Antibody recognition of a DUF302 domain-containing protein

The target is a DUF302 domain-containing protein from Cytophagia, possibly a single domain of it, with this sequence: MNTISRNFEGFDEVHLEELLKSNFKEIGFGVLHEIDFQETLQNKIGKDIGLYKQLQICNPSLAYEAIQLDPTIGIQLPCNVVIRKEENGLAVDIQSPLDSIPNNSPKDLRDMAEELTQKIEKLLEEIDN

The binder is an antibody Fv that starts as: VH: QVQLQESGPGLVKPSETLSLTCTVSGFSVLDYAWHWVRQAPGKGLEWLGVINDLLGTDYNTPFTSRLTISVDTSKNQFSLKLSSVTAADTAVYYCARSIFAYMEHWGQGTLVTVSS VL: EIVLTQSPDFQSVTPKEKVTITCRASQSVSHSLHWYQQKPDQSPKLLIKHATKLLSGIPSRFSGSGSGTDFTLTINSLEAEDAATYYCQQSLFLPWTFGQGTKLEIK

Predicted structure:
Amino acid sequence: MNTISRNFEGFDEVHLEELLKSNFKEIGFGVLHEIDFQETLQNKIGKDIGLYKQLQICNPSLAYEAIQLDPTIGIQLPCNVVIRKEENGLAVDIQSPLDSIPNNSPKDLRDMAEELTQKIEKLLEEIDN
Amino acid sequence: QVQLQESGPGLVKPSETLSLTCTVSGFSVLDYAWHWVRQAPGKGLEWLGVINDLLGTDYNTPFTSRLTISVDTSKNQFSLKLSSVTAADTAVYYCARSIFAYMEHWGQGTLVTVSS
Amino acid sequence: EIVLTQSPDFQSVTPKEKVTITCRASQSVSHSLHWYQQKPDQSPKLLIKHATKLLSGIPSRFSGSGSGTDFTLTINSLEAEDAATYYCQQSLFLPWTFGQGTKLEIK
């Protein structure tokens, strides 16, 4: 499993979420869905886990190619992003696009997934102080 | 070496449609975000809108009913159409590319005059 | 819509002076504030991204500071070639907006 993580000190949650969404869009990832786990768990079982929000991001070209190669890959799609409270700020954990393609994918598809992974790593560096 | 070049008519009559094309070389128009920005004579910069071919367009509020930005992948171009123009639309029009929400690469700009 | 207000609108300056230009946002834009230089009859040129990060090839006399609502562009030891109009631009919220511009002229 390829997880990309970074801690962000001095960020407001709303601003960090907006930065992530806008920058993901520019590197080809749309946000398909969001899950607010803090709100959900508080509502469903009365437990407050603090800020824990999941964004589901998708690069349509990568998803299309992966599904054409292996229809069962959909259980690994889309890429998940977690924004969560950390002791000294906020943490962001991102599933690498390399985990969204079949293990035996052709070189062209693996190169695309690696390039998108590098773009995500650069995105986190760009938005951090 | 990304290069952007605006092209289109320099004179447009009122009530007609202003149509411009930005030709991109050295990079694919399918990657990152592509913008139109204009500057009326003696005035500041005004952001018009953006297209990401995979994720669609966003337009500045005053232009949502008149502006269309589109991509032609076969020519590696993106285009602007602004309908129902008036003299207030006279400006230098720039195309630009952004990667991480800042516009690092710009075309040279093209003046469009709206006049009877 | 985020309004960016620059100060001053115009400044006449002497070479080698330190010049400061401010940009104030109507609400916080975090670090998503960028500075451009535009010389007459030229396209805007990006100087500083993300409030403080100087682009490669830009002279080190340029620097940026601030976050949230208050931002500053500083030119240490002004050169004659720095006579231009300077714009700030925010990219946190759509629509993207520019400040009204600050024109610098050399005395």

The site is largely helical, comprising residues from His15 to Ile27 and from Lys119 to Glu126, together with Gly28 to Gly30, a patch around Pro60, and the terminal Asp128 and Asn129. Target residues carry no prefix, while H: and L: mark the binder's heavy and light chains, each numbered sequentially. All structures and binding outcomes here are computed estimates, and none has been measured. Each trial mutates the best design so far, the incumbent, and is compared with it.

The first trial is H:Phe100Leu, and its predicted effect on affinity is severely detrimental. In the starting design this CDR-H3 phenylalanine lies against Lys122, Leu123 and Glu126, while its backbone hydrogen-bonds to Glu26. With leucine, the binder cannot be placed reliably. Leucine is also hydrophobic, so the loss suggests a need for the ring's reach or flat face.

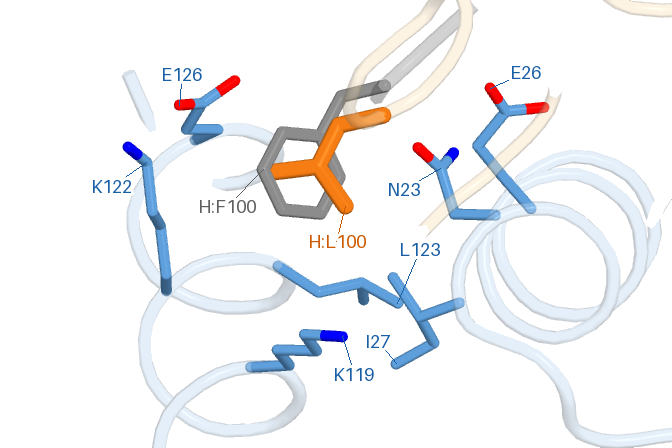
H:Phe100Leu near Glu26, Lys122, Leu123 and Glu126, with the old side chain gray, the new one orange and target residues blue. Throughout, dashed lines are the polar contacts of just the one model drawn; the discussion ignores those that don't recur across predictions.

The modelled affinity conferred by H:Ser98Arg trails far behind that of the incumbent. The CDR-H3 serine donates a hydrogen bond to Glu26, and the variant has no dependable bound structure. Although arginine complements a carboxylate in charge, it is probably too long for a space that suits serine.

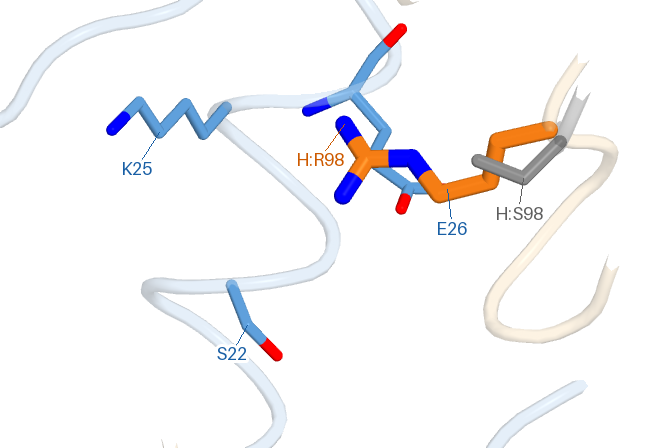
H:Ser98Arg laid onto the earlier design's pose, beside Ser22, Lys25 and Glu26.

Following H:Phe100Ala with L:Ser28Glu, the complex shows greatly impaired predicted binding. Alanine removes the ring that covers Lys122, Leu123 and Glu126, while glutamate replaces a CDR-L1 serine that only grazes His15. The resulting geometry is uncertain. The leucine result makes the missing ring a plausible cause, but this trial cannot separate the two mutations.

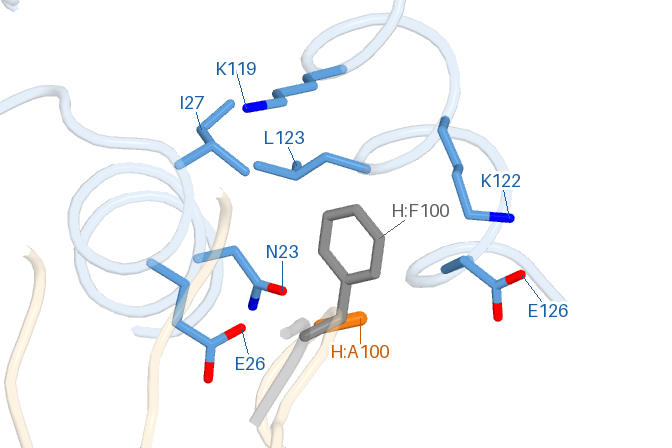
H:Phe100Ala with Glu26, Lys122, Leu123 and Glu126.

The thing to know about H:Tyr32Lys is that it is predicted to weaken the interaction sharply. This CDR-H1 tyrosine rests on Ile27 and Lys119. No trustworthy arrangement emerges for the variant, but giving up an aromatic surface and bringing a positive charge toward Lys119 could both be costly.

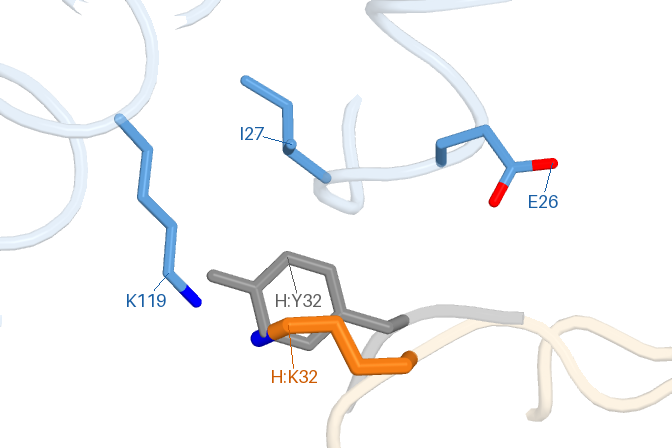
H:Tyr32Lys beside Glu26, Ile27 and Lys119.

The binder with H:Tyr32Asp is expected to bind less avidly than the incumbent. The ring's contacts again have no clear replacement, since the placement is unreliable. The penalty is smaller than with lysine, perhaps because a negative charge suits the neighbourhood of Lys119 better. The starting design remains the incumbent.

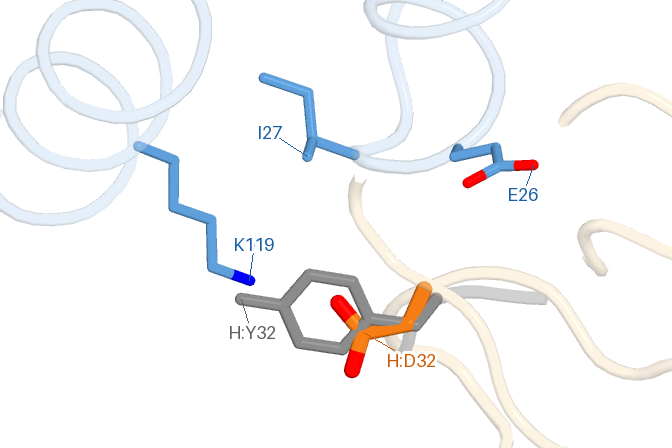
H:Tyr32Asp beside Glu26, Ile27 and Lys119.

The computed effect of H:Asp53Pro on affinity is beneficial. Neither residue at this CDR-H2 position makes a lasting contact with the target, and elsewhere H:Tyr32 loses its packing against Ile27, as does L:His50 against Glu126. The contacts therefore do not explain the gain. Proline restricts the backbone and may favor a useful loop shape. The mutation is carried forward.

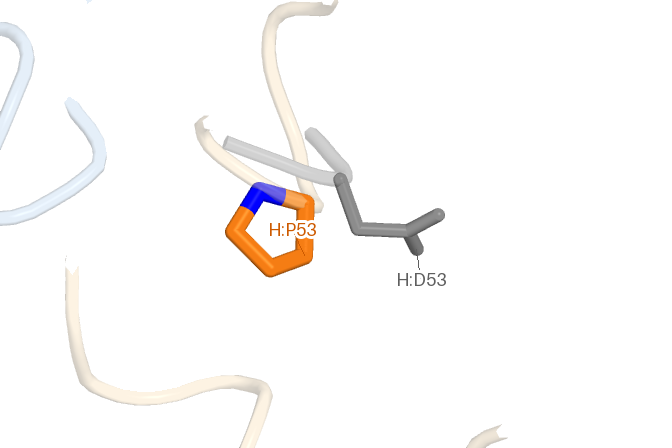
H:Asp53Pro, with no target residue near enough to be drawn.

The predicted affinity conferred by H:Leu55Tyr with L:Lys53Asn falls short of the incumbent's. In CDR-H2, leucine lies across Lys25, Gly28, Phe29, Gly30 and Pro60. Tyrosine keeps all but Lys25 and adds hydrogen bonds to the backbones of Gly28, Gly30 and Cys58. In CDR-L2, the lysine's bonds to the backbones of Glu126 and Asp128 give way to an asparagine bond with Asn129, which loses its bond to L:His31. New hydrogen bonds must repay the cost of displacing water and earlier partners, and these may not. Either mutation could be responsible, and neither is kept.

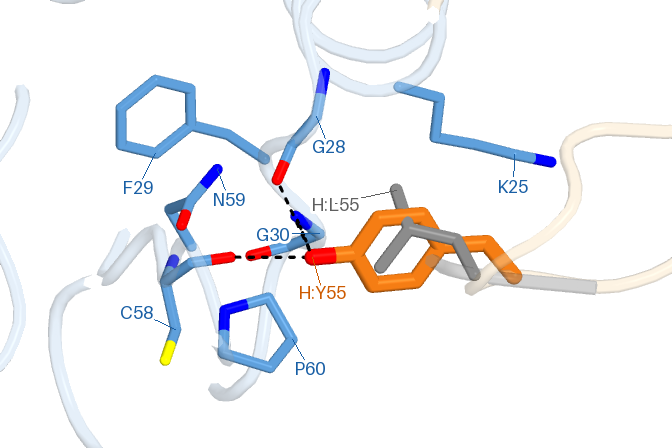
H:Leu55Tyr with Lys25, Gly28, Phe29, Gly30, Cys58 and Pro60.

Following H:Phe100Tyr, the complex shows improved binding in the prediction. Tyrosine preserves the packing against Lys122, Leu123 and Glu126 and the backbone bond to Glu26, and its hydroxyl reaches the backbone of Lys119. Unlike leucine or alanine, it retains the ring, and the added polar contact plausibly supplies the gain. This variant becomes the incumbent.

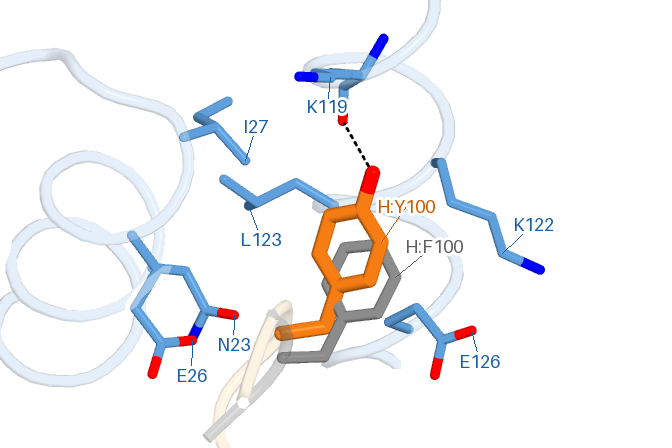
H:Phe100Tyr with Glu26, Lys119, Lys122, Leu123 and Glu126.

H:Asp31Gly leaves the predicted strength of the interaction essentially alone. The CDR-H1 aspartate merely brushes Glu26 and Lys119, whereas glycine bonds to Lys119 through its backbone. H:Tyr32 also gains a backbone-to-backbone bond with Glu26, and H:Ile99 settles against Lys119. Glycine's flexibility may offset these additions, and the aspartate stays.

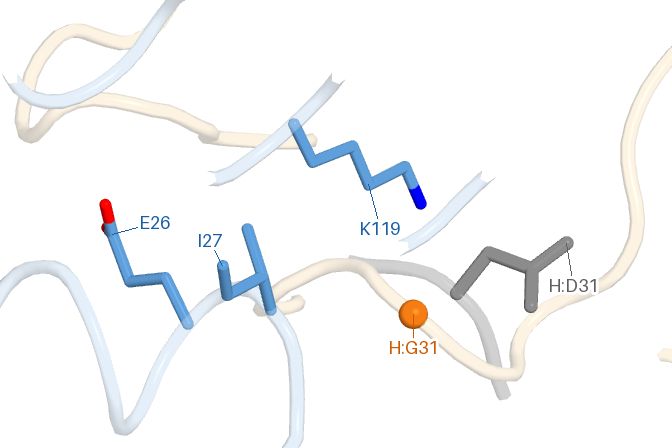
H:Asp31Gly near Glu26, Ile27 and Lys119.

The binder with H:Leu54Val is expected to hold the target less tightly than the incumbent does. This CDR-H2 leucine only skims Gly28, Asn59, Pro60 and Ser61, while valine packs against Gly28 and Pro60. H:Asn52 trades packing on Lys25 for bonds to the backbones of Lys25 and Glu26, and the H:Asp31 backbone bonds to Lys119. However, Glu26 loses both its contact with H:Ala33 and its bond to the H:Tyr100 backbone. A closer local fit may thus disturb more valuable contacts, and leucine is retained.

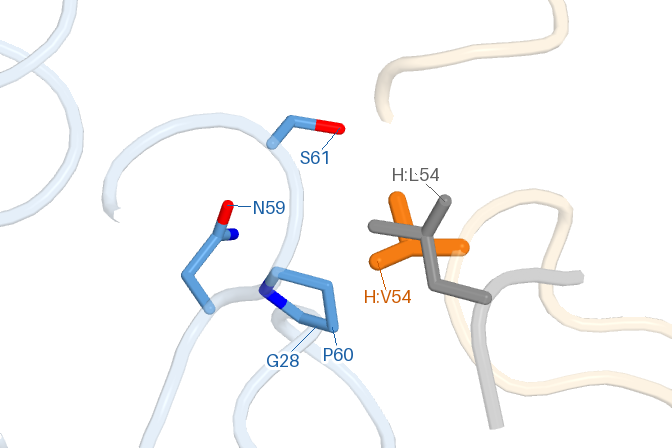
H:Leu54Val beside Gly28, Asn59, Pro60 and Ser61.

The modelled effect on affinity of H:Asp58Gln with H:Tyr102Asn is detrimental. In CDR-H2, a salt bridge to Lys25 dwindles to a glancing touch by neutral glutamine. In CDR-H3, tyrosine leans on Glu126, whereas the smaller asparagine finds no consistent partner. Both losses could matter, in unknown shares, and the pair is set aside.

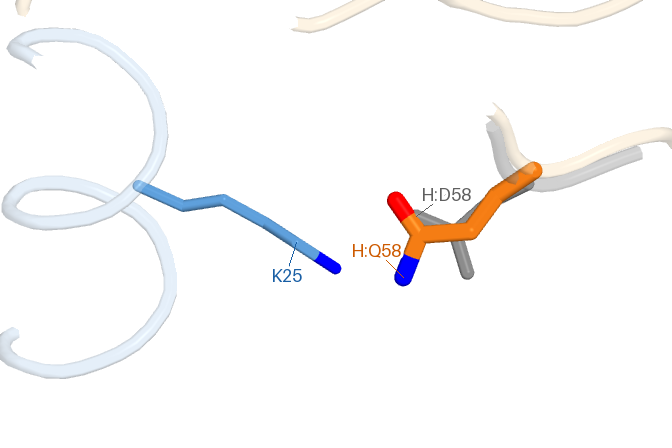
H:Asp58Gln beside Lys25.

The computed affinity conferred by H:Ala101Leu with L:His50Tyr far exceeds that of the incumbent. The CDR-H3 alanine offers only a backbone bond to Glu26, which leucine keeps while packing against Ser22, Asn23 and Glu26. In CDR-L2, histidine's bond to the Glu126 backbone is replaced by tyrosine packing against that residue, and elsewhere H:Ile99 meets Lys119. Fuller coverage of the helical surface is a reasonable explanation, though neither mutation is tested alone. Both are carried forward.

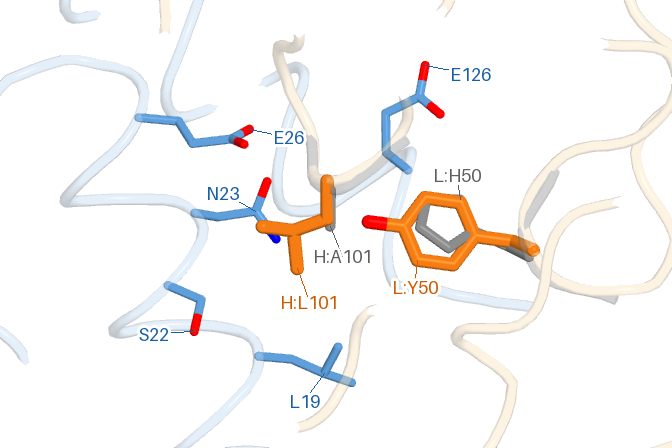
H:Ala101Leu and L:His50Tyr with Leu19, Ser22, Asn23, Glu26 and Glu126.

Following H:Ala33Lys with L:Ser30Leu, predicted binding is heavily impaired. The CDR-H1 alanine sits against Glu26 and the CDR-L1 serine against His15, but the variant yields no convincing bound arrangement. Lysine may crowd Glu26, as suspected for H:Ser98Arg, although the larger residue near His15 could also be at fault. The incumbent stands.

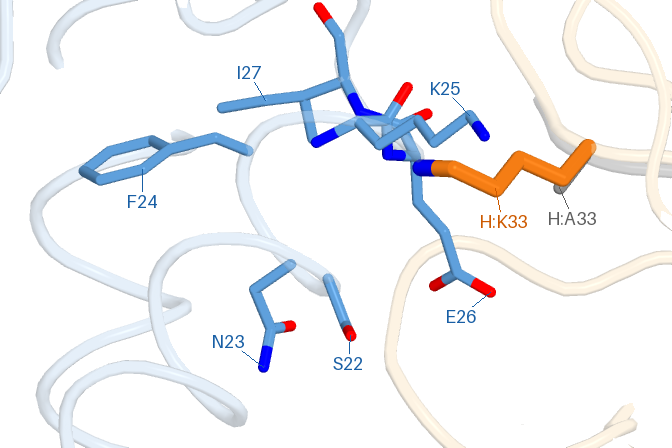
H:Ala33Lys laid onto the earlier design's pose, with target residues Ser22 to Ile27.

The point about L:Ser28Arg is that it leaves expected binding about where it was. Both serine and arginine make only marginal contact with His15. Nearby, L:His31 exchanges packing on Asn129 for packing on Phe11 and Ile127 and a bond to the Ile127 backbone, and L:Lys49 no longer sits close to the like-charged Lys122. These shifts at the rim appear to balance, and serine is retained.

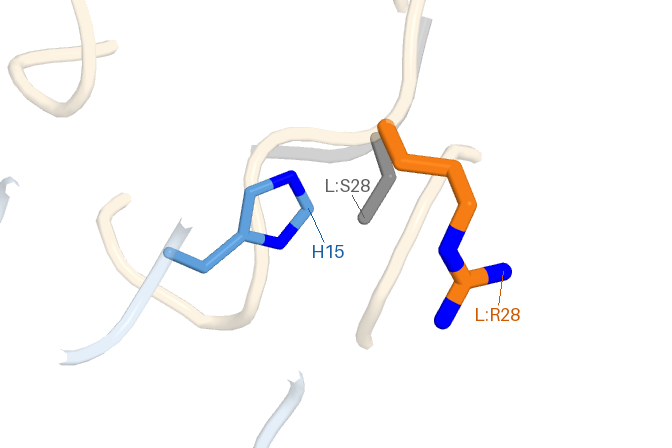
L:Ser28Arg beside His15.

The best design of the series carries H:Asp53Pro, H:Phe100Tyr, H:Ala101Leu and L:His50Tyr. Its interface is modelled with confidence, and it is predicted to bind far better than the start. Its sequence is: VH: QVQLQESGPGLVKPSETLSLTCTVSGFSVLDYAWHWVRQAPGKGLEWLGVINPLLGTDYNTPFTSRLTISVDTSKNQFSLKLSSVTAADTAVYYCARSIYLYMEHWGQGTLVTVSS VL: EIVLTQSPDFQSVTPKEKVTITCRASQSVSHSLHWYQQKPDQSPKLLIKYATKLLSGIPSRFSGSGSGTDFTLTINSLEAEDAATYYCQQSLFLPWTFGQGTKLEIK

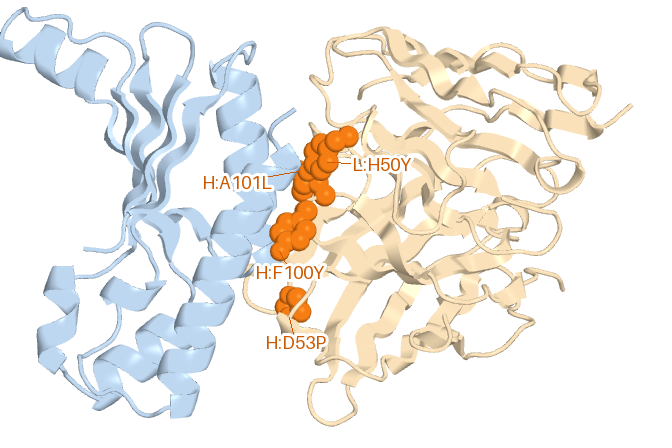
The whole final complex, with the target pale blue, the binder pale orange and side chains that differ from the start as orange spheres.

The predictions favor a binder that fits closely around Glu26, using the small side chains of H:Ser98 and H:Ala33 and the backbones of H:100 and H:101. At H:100 they favor an aromatic ring across Lys122, Leu123 and Glu126, with tyrosine the best tried, although its bond to Lys119 does not persist in the final model. Leucine at H:101 and tyrosine at L:50 are favored as a pair, as is proline at H:53 without any steady contact. Tyrosine is preferred to either charge at H:32, and leucine to valine at H:54.

With less certainty, since the evidence comes from paired mutations, they favor keeping H:Asp58 opposite Lys25, H:Leu55 over Gly28 to Gly30, and H:Tyr102 and L:Lys53 at Glu126. H:31 and L:28 allow some variation. The predictions argue against losing the ring at H:100, placing long cationic side chains near Glu26 for their charge alone, and assuming that extra hydrogen bonds mean a better fit.